Engineer: An exposed loop tyrosine stands out at this site on the DUF4920 domain-containing protein from Flavobacteriaceae. These are the target and the 84-residue minibinder we start from.

Target: MKSFNIMLAAFLAVNVMFGQENDSQQSTSVYGESFVPSKVRTAKEMLSEFKNIAPGDSIQTVFSAKTTKVCQAKGCWMTLQLDDENEVLVKFKDYGFFVPTDWDKQEVTVKGKAFIDEISVEEQRHYAEDAGKSASEIAKITTPKRTLRFQASGVLIDE

Starting binder: SAEAARRLERDMDRFFDYMMEYLERARESDGEDEEYFRRVRRRILRRIERLERRAERMKDAGLFAFYERQKKILRRFRRFLDEN

How do they meet?

Analyst: That tyrosine is the target's Y95, which lies against the binder's first and third helices. The first helix also reaches the target's C76 loop, the strand residues K91, D117, I119 and R149, and the helical Y127. The second helix meets the target's D130. Every structure here, and every gain, loss or tie, is a computed estimate, not a measurement.

Engineer: What comes of F16Y/F80M, in the first and third helices?

Analyst: The modelled interface improves, and this design becomes the reference. The binder's F16 rested against the target's C76, K91 and Y95. Tyrosine stays against C76 and Y95, and its hydroxyl adds a hydrogen bond to the C76 backbone. At binder position 80, phenylalanine touched the target's C76, Y95 and F98, whereas methionine keeps only F98. The new bond is a plausible benefit, but the replacements arrive together, so neither can take the credit.

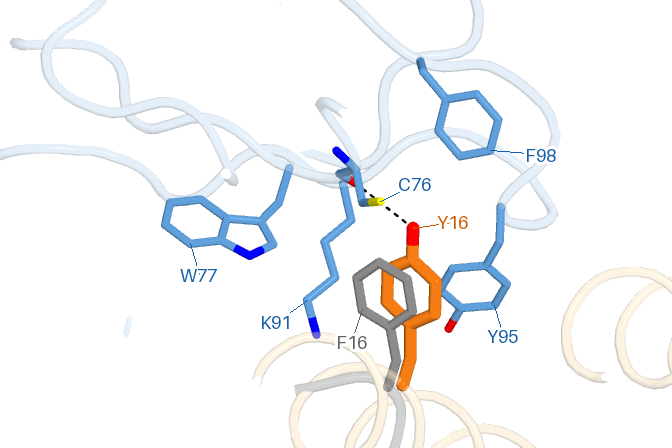
F16Y is shown with the old side chain in gray, the new one in orange, and the target's C76, W77, K91, Y95 and F98 in blue. Dashes in these pictures mark polar contacts in a single prediction; the text goes by what most predictions agree on, which may be fewer bonds.

Engineer: And R76V, in the third helix?

Analyst: Predicted affinity falls, so the arginine stays. It hydrogen-bonds to the backbone of the target's D94 and lies against G96, while valine only grazes Y95. A short side chain with no donor probably cannot serve this loop, even though the binder's R69 regains a salt bridge to D94.

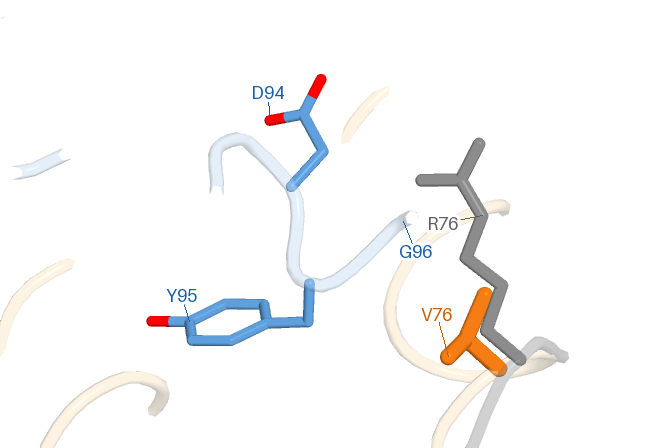
R76V is shown beside the target's D94, Y95 and G96.

Engineer: What does D13S do in the first helix?

Analyst: It brings a large predicted loss and is dropped. The binder's D13 forms salt bridges with the target's K91 and R149, hydrogen-bonds to Y95, and also bonds to K91 through the backbone. Serine hardly reaches any of them. The likely cost is leaving those basic residues without a negative partner at this position.

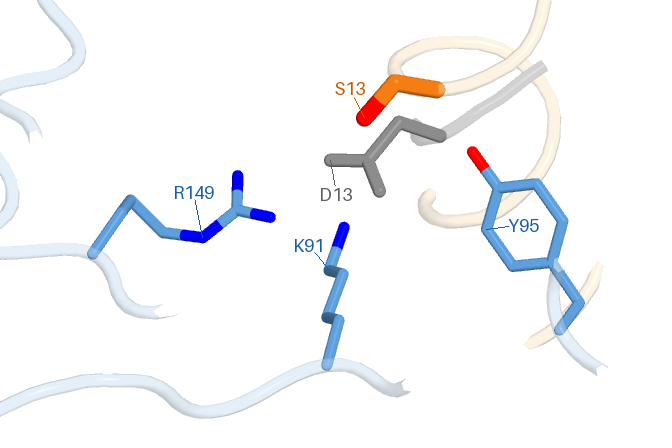
D13S is shown with the target's K91, Y95 and R149.

Engineer: How does F77Y fare in the third helix?

Analyst: The modelled interaction gets weaker, and the reference keeps F77. Either ring sits against the target's Y95, and the added hydroxyl finds no target partner. Some salt bridges even appear along the binder's first helix, so the contacts do not explain the loss well.

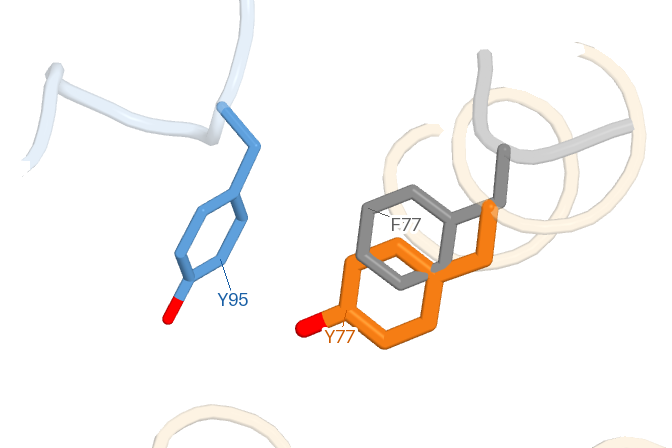
F77Y is shown next to the target's Y95.

Engineer: What about R10K, early in the first helix?

Analyst: Predicted affinity is about the same, and R10 is retained. Lysine forms the salt bridge with the target's E123 just as arginine does, which suggests that either positive side chain serves here.

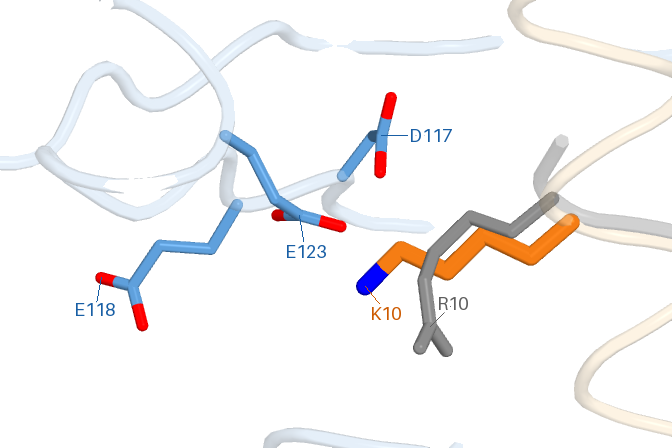
R10K is shown with the target's D117, E118 and E123.

Engineer: Suppose R14K, in the first helix, is combined with F77Y?

Analyst: There is no clear predicted change, so neither is adopted. Like the binder's R14, lysine pairs with the target's D117, lies along I119 and Y127, and puts a positive charge near R149. The binder's Y77 still rests on the target's Y95. Since F77Y alone is a predicted loss, lysine may offset it, but its matching contacts do not show how.

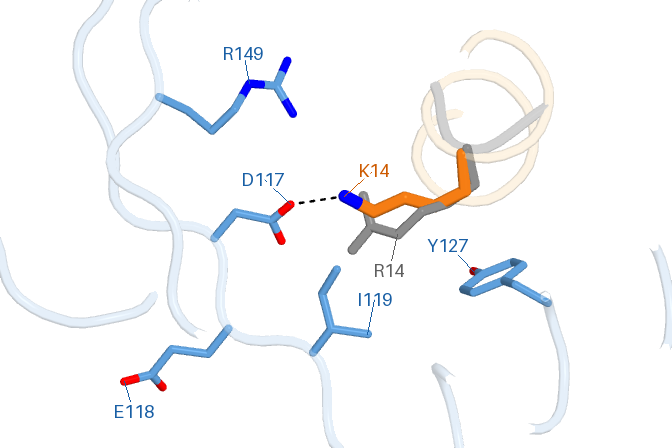
R14K is shown with the target's D117, E118, I119, Y127 and R149.

Engineer: And R14Y by itself?

Analyst: Predicted affinity rises, making this the new reference. Tyrosine trades the salt bridge to the target's D117 for a hydrogen bond and keeps the packing against I119 and Y127. The like-charge encounter with the target's R149 disappears, and the binder's E21 gains a salt bridge to the target's K133. A neutral ring with a polar tip seems to suit a patch where nonpolar surface borders charges of both signs.

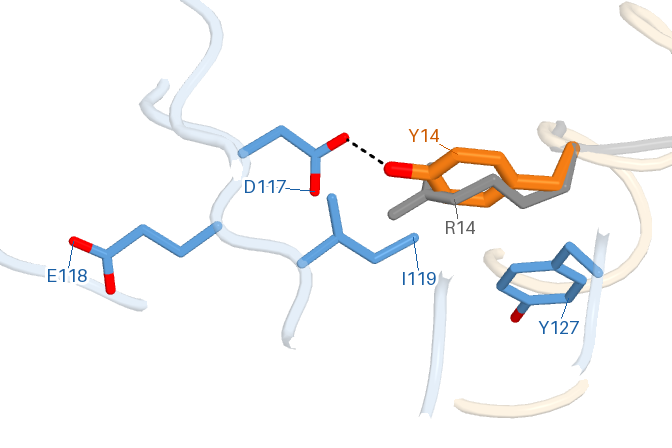
R14Y is shown with the target's D117, E118, I119 and Y127.

Engineer: Where does Y14G/E21V lead, with both in the first helix?

Analyst: The modelled interface deteriorates sharply, and the pair is discarded. Glycine gives up the tyrosine's contacts with the target's D117, I119 and Y127, and valine gives up the glutamate's bridge to K133. Neither keeps a steady hold on the target, and glycine may also loosen the helix. The blame cannot be divided between them.

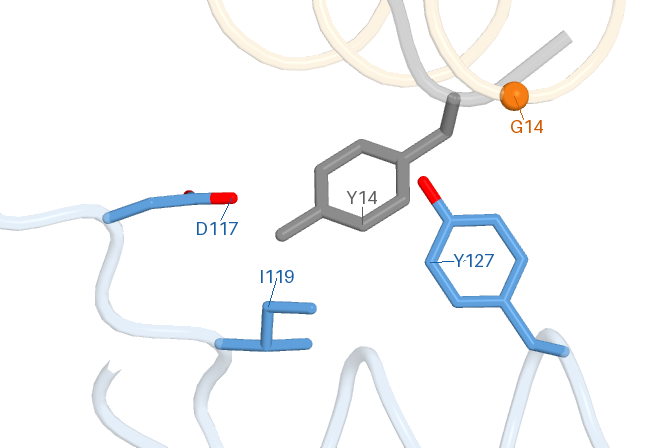
Y14G is shown with the target's D117, I119 and Y127.

Engineer: What happens with M12F, in the same helix?

Analyst: Predicted affinity is lower, so methionine remains. Both side chains merely brush the target's Y95. Elsewhere, the binder's Y16 loses its bond to the target's C76 backbone, and the binder's E21 loses its bridge to K133. The bulkier ring may shift how the helix sits, so the effect is probably indirect.

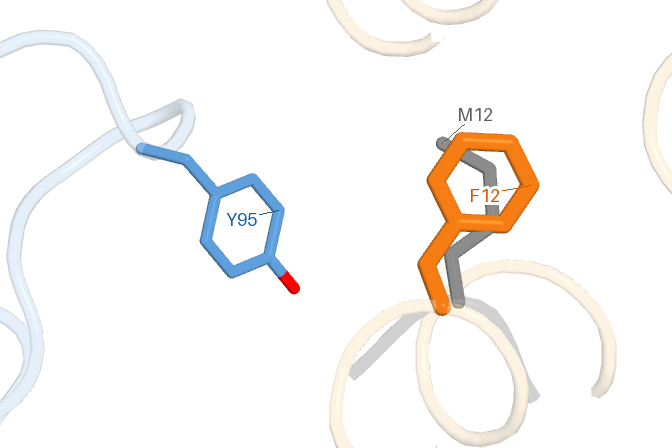
M12F is shown near the target's Y95.

Engineer: And M20V, further along that helix?

Analyst: The modelled interaction gets stronger, and the reference now carries V20. Methionine and valine both lie against the target's C76, so the visible difference is a helical turn away. There the binder's E24 settles against the target's C71 and A73 and bonds to the Q72 backbone, a bond the binder's R27 loses. A smaller side chain may let the helix fit this loop more closely.

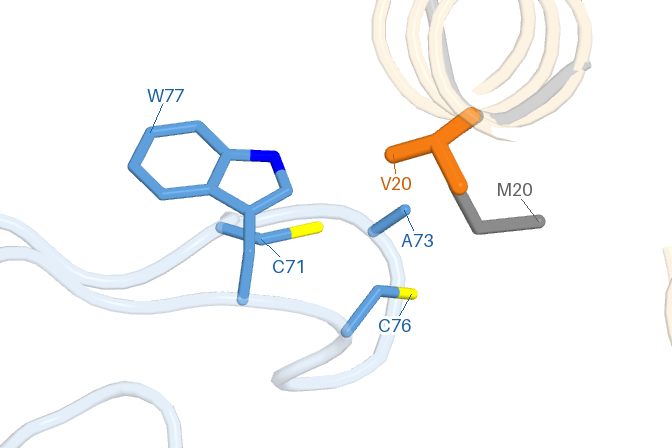
M20V is shown with the target's C71, A73, C76 and W77.

Engineer: What is the result of Y14D?

Analyst: It is a predicted loss, and tyrosine stays. Aspartate loses the packing on the target's I119 and Y127, and the hydrogen bond to D117 gives way to a meeting of negative charges. It is probably both too short and unsuitably charged for this patch.

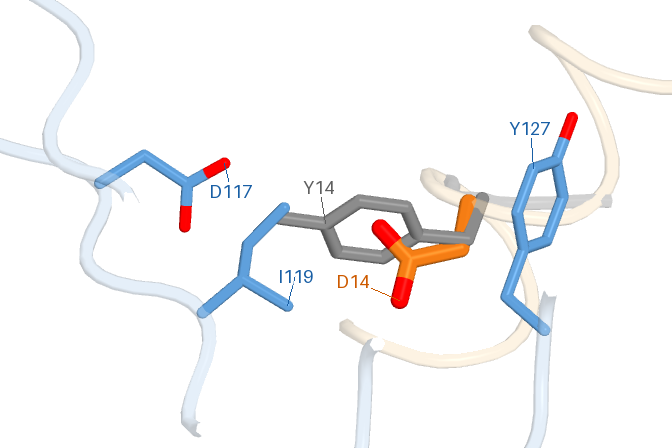
Y14D is shown with the target's D117, I119 and Y127.

Engineer: How about the neighboring pair D13E/Y14R?

Analyst: Predicted affinity falls, and the reference is unchanged. Glutamate keeps the salt bridges to the target's K91 and R149 but loses the aspartate's hydrogen bond to Y95 and the backbone bond to K91. Arginine bridges to the target's D117 and still covers I119 and Y127. This reverses the earlier predicted gain at binder position 14, so the longer acid cannot be judged separately.

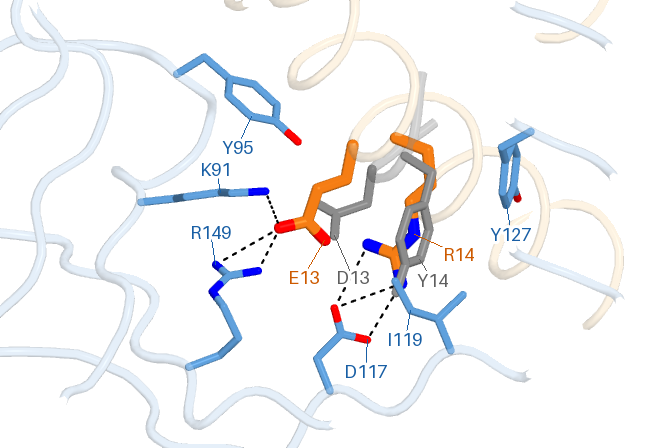
D13E/Y14R is shown with the target's K91, Y95, D117, I119, Y127 and R149.

Engineer: What does Y16F/R27L give, both again in the first helix?

Analyst: The modelled interaction gets much weaker, so neither is kept. Phenylalanine packs against the target's C76, K91 and Y95 but cannot make the tyrosine's bond to the C76 backbone. The binder's R27 only skimmed the target's Q72 and A73, and leucine makes no lasting contact. The binder's D13 and Y14 also lose hydrogen bonds, to K91 and D117 respectively. This fits a useful role for the Y16 hydroxyl, although R27L may contribute.

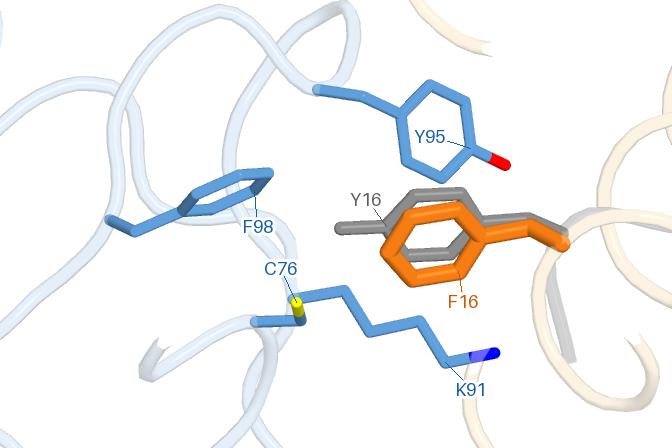
Y16F is shown with the target's C76, K91, Y95 and F98.

Engineer: And R47L, in the second helix?

Analyst: Predicted affinity holds about level, and the reference keeps R47. Arginine makes a salt bridge and a backbone hydrogen bond with the target's D130, while leucine only rests against it. The binder's R50 picks up a bridge to D130, which may compensate.

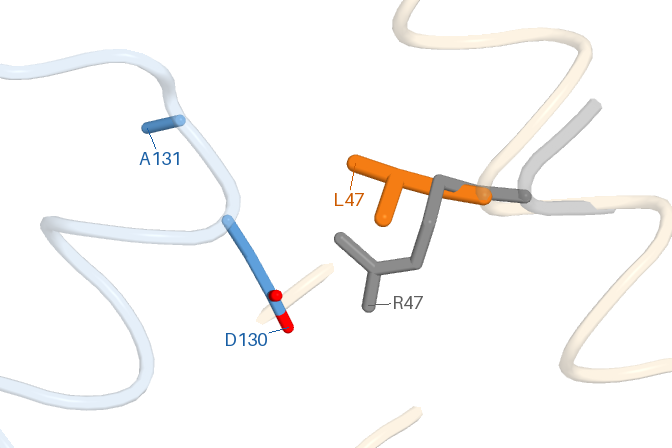
R47L is shown with the target's D130 and A131.

Engineer: What does V20A do?

Analyst: The modelled interface is about as good as before, and valine is retained. Alanine still touches the target's C76, while the binder's M80 shifts from the target's F98 to C76. Together with M20V, this suggests that a small nonpolar side chain is enough at binder position 20.

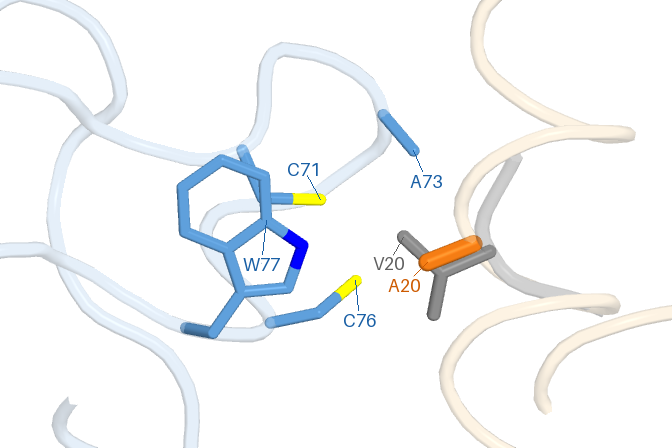
V20A is shown with the target's C71, A73, C76 and W77.

Engineer: Which design is best overall?

Analyst: The one carrying R14Y/F16Y/M20V/F80M. Its predicted affinity is far higher than that of the starting binder, and its interface is modelled with confidence.

Final binder: SAEAARRLERDMDYFYDYMVEYLERARESDGEDEEYFRRVRRRILRRIERLERRAERMKDAGLFAFYERQKKILRRFRRMLDEN

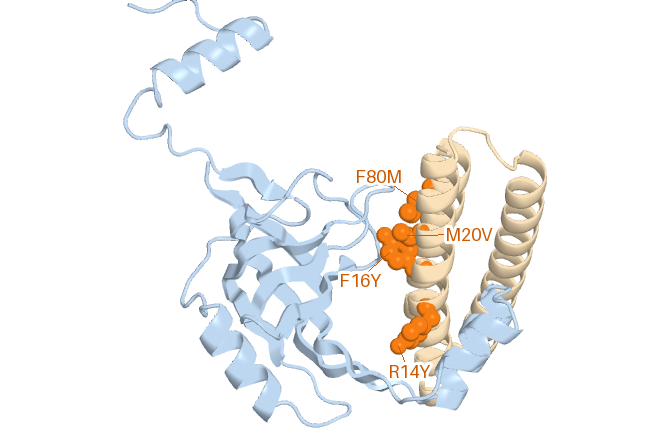
The final complex is shown with the target in pale blue, the binder in pale orange, and the side chains that differ from the start as orange spheres.

Engineer: So what does this target want from a binder?

Analyst: The predictions favor an interface carried mainly by the first helix. Binder position 13 needs an acid facing the target's K91 and R149, with aspartate the best supported. Position 14 favors tyrosine, covering the target's I119 and Y127 while bonding to D117. Tyrosine also appears to suit position 16, where it reaches the target's C76 backbone, though it is never changed alone. Position 20 favors valine or alanine over methionine.

In the third helix, the predictions favor arginine at binder position 76 for the target's D94 backbone and phenylalanine at 77 against Y95. Binder position 10 accepts lysine or arginine, and 47 tolerates leucine. The choices to avoid are serine at 13, aspartate at 14, phenylalanine at 12, valine at 76 and tyrosine alone at 77, along with the pairs Y14G/E21V, D13E/Y14R and Y16F/R27L.